Target, a putative membrane protein from Alphaproteobacteria: MAKSDKQFLSDAIKGDNAEITLGQLAAEKGGSDVVRSFGQTLVTGHRKAKDEATTLAADLEVNVSEGIAGDAQQELEKLQHLAGSEFDKEFVSFMVTDHEKAISEFKEKAGEGNRQVPELAAKTLPTLQKHLELAQSLSGR

Starting antibody Fv, numbered sequentially along each chain: VH: EVQLLESGGGLVQPGGSLRLSCAASGFTLEDSGMSWVRQAPGKGLEWVSAILGGIDTTYYADSVKGRFTISRDNSKNTLYLQMNSLRAEDTAVYYCAKGFFQLEYWGQGTLVTVSS VL: DIQMTQSPSSLSASVGDRVTITCRASQSIGSNLNWYQQKPGKAPKLLIYAASSLQSGVPSRFSGSGSGTDFTLTISSLQPEDFATYYCQQWDFNYGSTFGQGTKVEIK

Here is the predicted structure of the unmutated complex.
Amino acid sequence: MAKSDKQFLSDAIKGDNAEITLGQLAAEKGGSDVVRSFGQTLVTGHRKAKDEATTLAADLEVNVSEGIAGDAQQELEKLQHLAGSEFDKEFVSFMVTDHEKAISEFKEKAGEGNRQVPELAAKTLPTLQKHLELAQSLSGR
Amino acid sequence: EVQLLESGGGLVQPGGSLRLSCAASGFTLEDSGMSWVRQAPGKGLEWVSAILGGIDTTYYADSVKGRFTISRDNSKNTLYLQMNSLRAEDTAVYYCAKGFFQLEYWGQGTLVTVSS
Amino acid sequence: DIQMTQSPSSLSASVGDRVTITCRASQSIGSNLNWYQQKPGKAPKLLIYAASSLQSGVPSRFSGSGSGTDFTLTISSLQPEDFATYYCQQWDFNYGSTFGQGTKVEIK
């Protein structure tokens, strides 16, 4: 079943909260300069995406949460016990899978047509695709 | 270049209030974790508070919970620490630092003295 | 909260000495430990993050080791500019952060 616009916005904002939180951990704790830089890119990109989604949620009277999803919480707990290349490998692997899932969900919503939430989903896709390409470029064999 | 400049310290009576400011330059404060750390005269470092970058999640040491509030004004690229119900044991130099998990850049500190 | 205990609280050493400072956490913190150097009248300076990663611009004579509850800062050959107070800091996403009480390294 397709998500309602309200549920999609709520989930998108939780996803952005998760990406910002994990991105900040990588920006500070990442084992290499490129992973730390990627972490910072995620913080900035997902904050901007969150700002846009939150503005639309306010217009549609959707309450928003500062919480993060349970799988992101589990990843945060795992990452805080890793360092160096082990941190980097786990972080990048998670970001590939996570952005692949997000892109699929945003494409589905964008395909629903001429409403504000589908249009926001379509507008957000290029950023998610850029993040996926960055994560894939950092993925080791 | 990253620079942090604290201000707003001074002498205040117990039970009083004070707001510290930390003007940031060389980075976007909104997207960076930020922390406050204090040091009582002749004593060690004590972490006080932190805020995540990109979202408004905040953390406080037990000694200041309910009395202190960390916040930021992104239009001014400035971090704040609102200190209420001040006590003598809050007397310290207060540092602002860039970072949430690791404190990479520090300001010069501002002295807060809580005395009758 | 998580308490951090540093040892020793102070030490005297000569230029060229190997110096070892330890830090113990009251519960496991994985690798979430940083080391800082502070000189009188100055703000602290980050030396080591994630237990063993050397901060950019910090001389290679500094190294960190340990995980879980027991951590060590080593200065392989003490230099005149290394006389300072050293602090460990843990962080935990759920509890926040705490510092050890500090270790003062003095000239012998």

All structures and effects described here are model predictions, and none has been tested experimentally.

## Variant 1: VH residue 31

VH p.Asp31Ser ranks far lower than the starting design. In CDR-H1, Asp31 forms a salt bridge with target Arg47 and a hydrogen bond with Thr44. It also rests against these residues and Val43, while its backbone bonds to Gln40. With serine, the model cannot place the antibody reliably.

Serine can form hydrogen bonds, but it is shorter and uncharged, so the loss probably reflects the missing carboxylate. The starting design remains the parent, the best design so far and the basis for the next edit.

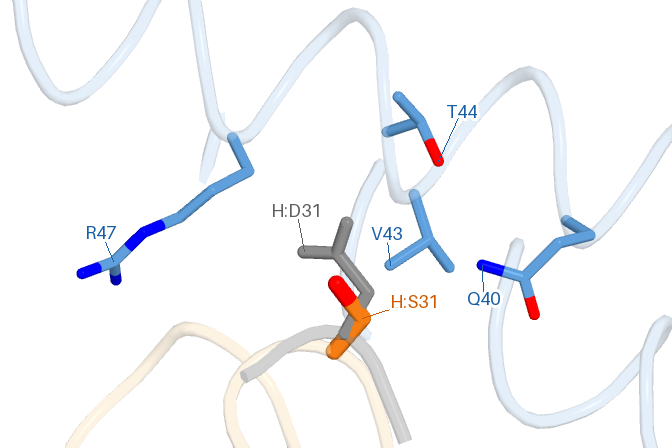
VH p.Asp31Ser beside target Gln40, Val43, Thr44 and Arg47, with the old side chain gray, the new one orange and the target's residues blue. Dashes in these pictures mark polar contacts in a single prediction; some don't hold up in repeat predictions, and the text doesn't count them.

## Variant 2: VH residue 33

VH p.Gly33Asp makes the antibody much less likely to bind, by the model. Gly33, in CDR-H1, only grazes target Gln24 and Glu28, and the variant has no dependable binding arrangement. Aspartate adds both bulk and a negative charge near Glu28, so crowding and repulsion are each plausible causes. The parent keeps its glycine.

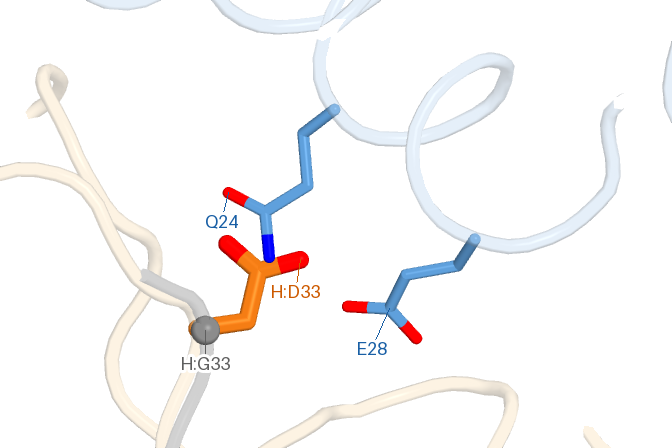
VH p.Gly33Asp overlaid on the parent's pose, with target Gln24 and Glu28.

## Variant 3: VH residue 100

With VH p.Phe100Leu, the modelled interface improves. This CDR-H3 residue hydrogen-bonds to target Glu28 through its backbone, and leucine preserves that bond. The differences lie nearby: VH Leu52 settles against target Gln24, while VH Phe101 loses close contact with Leu25 and Glu28, and VH Asp31 with Val43.

A backbone bond does not require an aromatic ring, and the smaller side chain may let the loops sit more comfortably, although the contacts alone do not explain the gain. This variant becomes the parent.

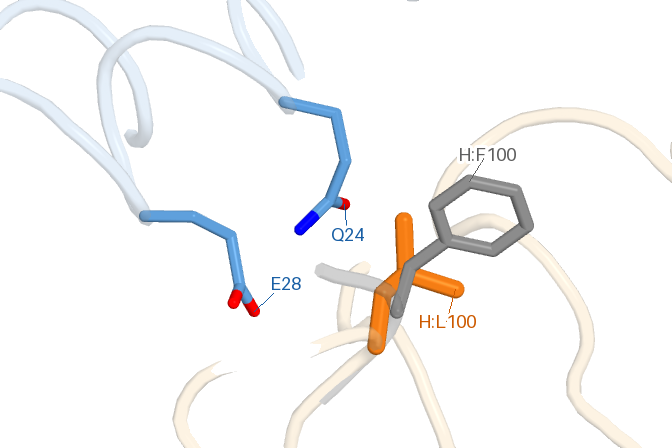
VH p.Phe100Leu with target Gln24 and Glu28.

## Variant 4: VH residue 32

VH p.Ser32Asp ranks far below the parent. Ser32 in CDR-H1 makes only a glancing contact with target Gln24, yet with aspartate the model finds no convincing complex. The edit extends the acidic run of VH Glu30 and Asp31, and may disturb the loop's shape or bury a charge without a partner. A residue can matter even when it has little direct contact, and Ser32 stays.

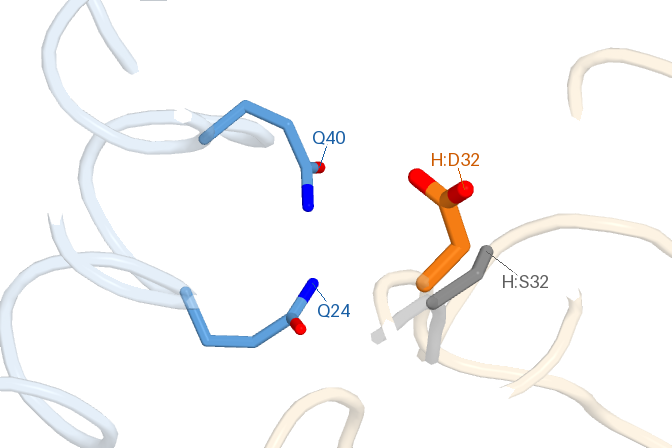
VH p.Ser32Asp superimposed on the parent's pose, with target Gln24 and Gln40.

## Variant 5: VH residue 100

The modelled interface deteriorates with VH p.Leu100Tyr. The backbone bond to target Glu28 survives, but the surroundings shift back toward their state with phenylalanine. VH Leu52 leaves target Gln24, VH Phe101 lies against Gln24 and Leu25, and VH Asp31 regains Val43.

Leucine has now outranked both aromatic residues, which suggests that a compact aliphatic side chain fits better here. Leu100 is retained.

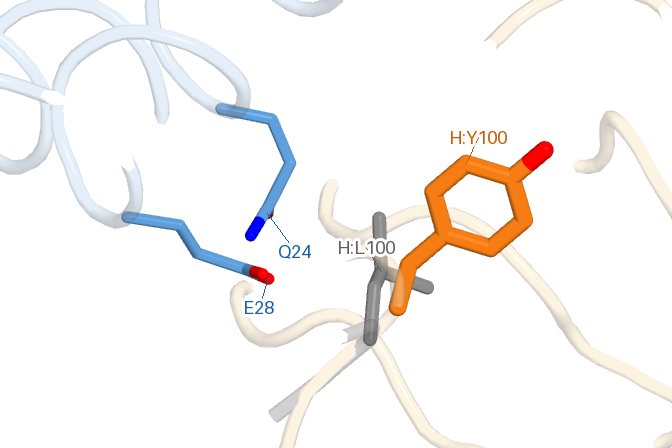
VH p.Leu100Tyr with target Gln24 and Glu28.

## Variant 6: VH residue 102

VH p.Gln102Asn is more likely to bind than the parent, by the model. Gln102 in CDR-H3 leans against target Glu28 and bonds to it through the antibody backbone. Asparagine keeps that bond and trades the packing for a hydrogen bond to the backbone of Glu28.

The amide group is the same, but its side chain is one methylene shorter, which appears to put it at a better distance from the target helix. The edit is carried forward.

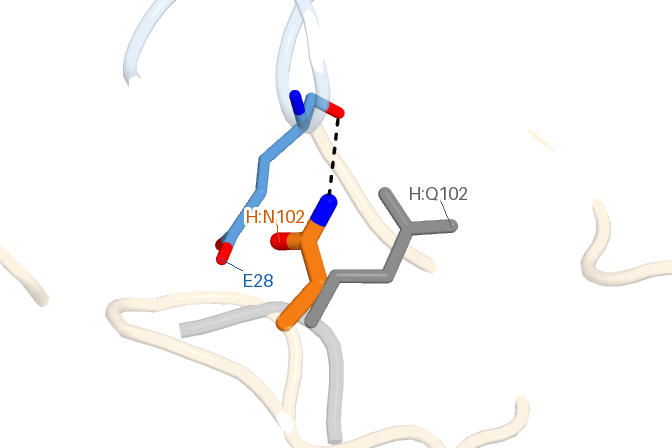
VH p.Gln102Asn with target Glu28.

## Variant 7: VH residue 52

VH p.Leu52Tyr ranks lower. In this parent, Leu52 of CDR-H2 only brushes target Thr21 and Gln24. Tyrosine lies against Thr21, Gln24 and Leu25, and hydrogen-bonds to the backbone of Thr21 and Leu25.

CDR-H1 shifts at the same time. VH Glu30 gains backbone bonds to target Gln24 and Arg47, and VH Asp31 touches Val43, but Asp31 loses its bond to Gln40 and its hold on Thr44. The large ring may make its contacts at the expense of more valuable ones. The parent is unchanged.

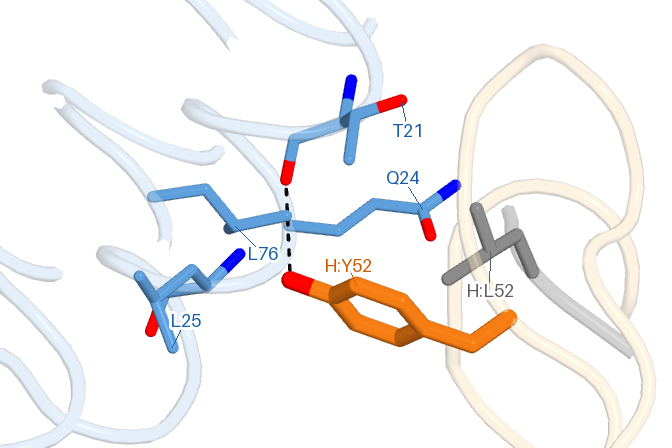
VH p.Leu52Tyr with target Thr21, Gln24, Leu25 and Leu76.

## Variant 8: VH residue 33

By the model, VH p.Gly33Ile is less likely to bind. Isoleucine presses against target Gln24, which glycine scarcely reaches, and VH Asp31 gains close contact with Arg47. Across the interface, VL Asn94 loses a hydrogen bond to target Gln73.

Both a charged and a hydrophobic replacement have fallen short, suggesting that this position has little room or needs glycine's backbone flexibility. The larger penalty with aspartate is consistent with an added cost of charge. Gly33 remains.

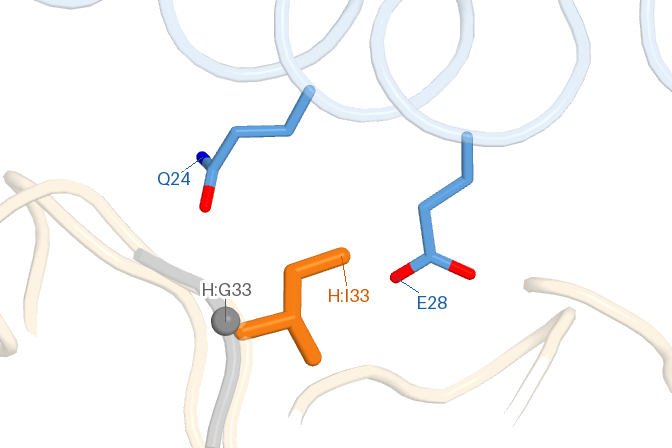
VH p.Gly33Ile with target Gln24 and Glu28.

## Variant 9: VH residue 101

With VH p.Phe101Ser, the modelled interface deteriorates sharply. The CDR-H3 phenylalanine covers target Leu25 and Glu28, whereas serine keeps only the backbone bond to Glu28. VL Trp91 also loses contact with target Leu25 and Lys29, and VL Asn32 its bond to the Gln80 backbone.

New contacts from VH Asp31 to target Val43 and Arg47, and from the VL Ile29 backbone to target His81, do not compensate. The ring probably supports a hydrophobic cluster around Leu25 that involves both antibody chains. The edit is dropped.

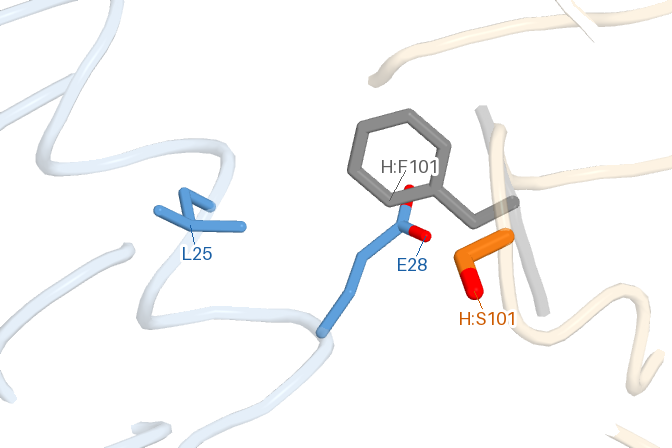
VH p.Phe101Ser with target Leu25 and Glu28.

## Variant 10: VH residue 101

VH p.Phe101Lys ranks far lower than the parent. The model no longer settles on a binding mode, so no contacts can be assigned to the lysine. It could in principle pair with target Glu28, but it also brings positive charge toward Lys29 and takes the ring away from Leu25. Together with the serine result, this points to a need for hydrophobic bulk, and Phe101 is kept.

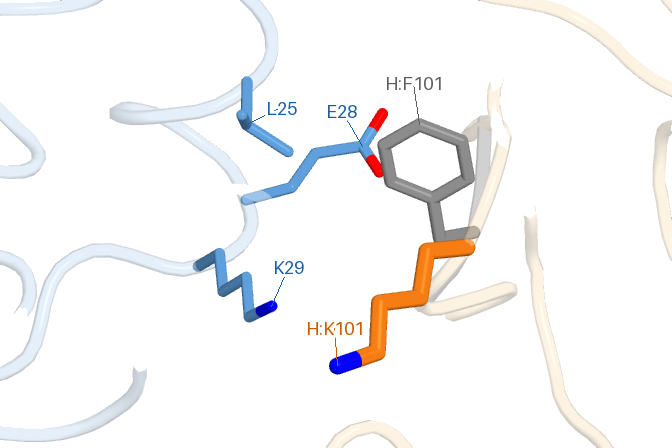
VH p.Phe101Lys with target Leu25, Glu28 and Lys29.

## Variant 11: VH residue 30

VH p.Glu30Arg ranks higher. Glu30 in CDR-H1 forms a salt bridge with target Arg47 but sits near the like charge of Asp51. Arginine reverses this arrangement, pairing with Asp51 while lying against the similarly charged Arg47.

Either residue therefore faces both attraction and repulsion. Arginine may do better because VH Asp31 already offers Arg47 a partner, so that the loop now complements both target charges. This variant becomes the parent.

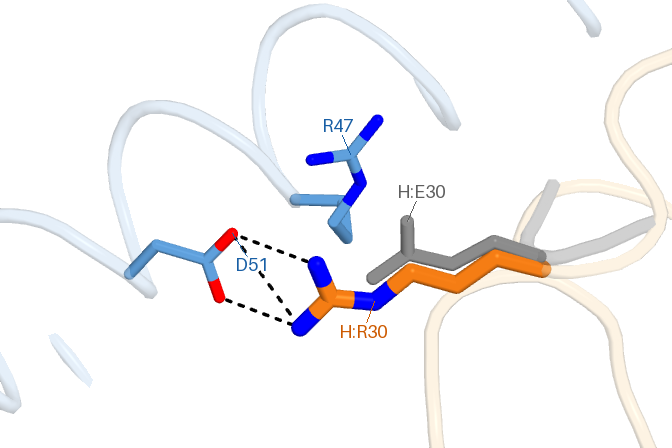
VH p.Glu30Arg with target Arg47 and Asp51.

## Variant 12: VH residue 102

The model finds VH p.Asn102Asp much less likely to bind. Asn102 bonds to target Glu28 through both side chain and backbone, while the aspartate variant yields no trustworthy complex.

The residues are almost the same size, which points to chemistry as the cause. Aspartate lacks the amide's hydrogen-bond donor and puts a negative charge beside Glu28, whereas glutamine and asparagine are both neutral donors. Asn102 stays in the parent.

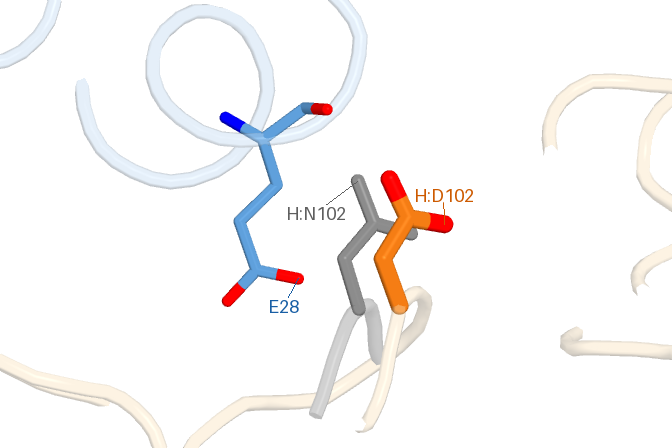
VH p.Asn102Asp with target Glu28.

## Variant 13: VL residue 32

VL p.Asn32Leu causes a large deterioration in the modelled interface. Asn32 in CDR-L1 hydrogen-bonds to target Lys29 and to the backbone of Gln80. Leucine can do neither, and instead rests against Leu25, Lys29 and Gln80.

VL Ser31 picks up bonds to target Lys29 and the Leu82 backbone, and VL Phe93 meets Gln80. However, VL Trp91 loses Leu25 and Lys29, and VH Leu52 loses Thr21. Hydrophobic contact seems a poor substitute for the amide's bonds, particularly if it displaces the tryptophan. The edit is not kept.

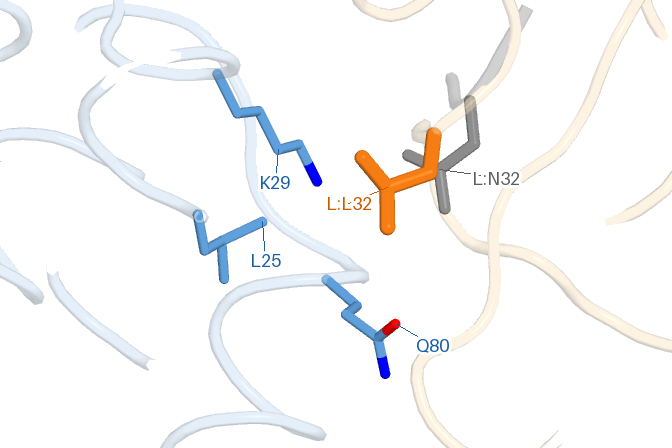
VL p.Asn32Leu with target Leu25, Lys29 and Gln80.

## Variant 14: VH residue 52

VH p.Leu52Gln improves the modelled interface. Leucine rests against target Thr21 in this parent, whereas glutamine lies against Gln24. VH Leu100 gains contact with target Gln24 and Glu28, and the framework residue VL Tyr49 with Arg36. In exchange, VL Trp91 loses Leu25, and hydrogen bonds disappear between the VL Phe93 backbone and target Gln80 and between VL Asn94 and target Glu77.

A flexible polar side chain may suit this polar surface better than leucine or the bulky tyrosine, although the mixed changes leave the cause uncertain. The edit is kept.

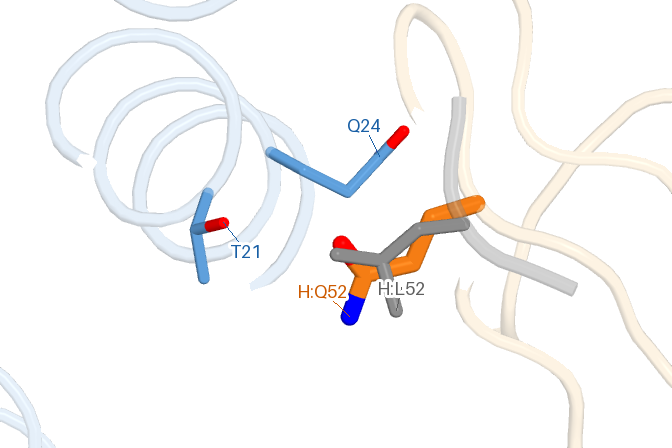
VH p.Leu52Gln with target Thr21 and Gln24.

## The resulting design

The best design carries VH p.Glu30Arg/p.Leu52Gln/p.Phe100Leu/p.Gln102Asn, with VL unchanged. It ranks far higher than the starting design, and the model is confident in its interface.

Final sequence: VH: EVQLLESGGGLVQPGGSLRLSCAASGFTLRDSGMSWVRQAPGKGLEWVSAIQGGIDTTYYADSVKGRFTISRDNSKNTLYLQMNSLRAEDTAVYYCAKGLFNLEYWGQGTLVTVSS VL: DIQMTQSPSSLSASVGDRVTITCRASQSIGSNLNWYQQKPGKAPKLLIYAASSLQSGVPSRFSGSGSGTDFTLTISSLQPEDFATYYCQQWDFNYGSTFGQGTKVEIK

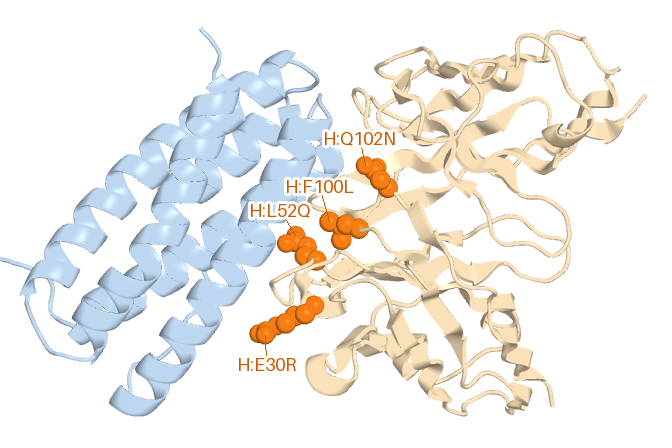
The whole final complex, with the target pale blue, the antibody pale orange and the side chains that differ from the start as orange spheres.

## What the predictions favor

On this helical site, the predictions favor matched charges in CDR-H1: aspartate at VH 31 for target Arg47 and Thr44, and arginine at VH 30 for Asp51. Around target Gln24, they prefer glutamine at VH 52, with serine and glycine left at VH 32 and 33.

Target Glu28 is held by backbone bonds from VH 100 to 102. The preferred side chains there are a compact leucine, a phenylalanine and a short, neutral asparagine. Phenylalanine outranks both polar replacements, even though its direct packing is absent from the final model.

In VL, Asn32 supplies a polar partner for target Lys29. Trp91 lies against target Glu28 and Lys29, Phe93 covers the patch around Leu25 and Leu76, and Tyr49 meets Arg36, though no edit tests these aromatic residues.

The predictions argue against aspartate at VH 32, 33 or 102, added bulk at VH 33, tyrosine at VH 52 and aromatic rings at VH 100. They also disfavor removing the VH 31 carboxylate, the VH 101 ring or the VL 32 amide, and show little reward for new contacts that displace established ones.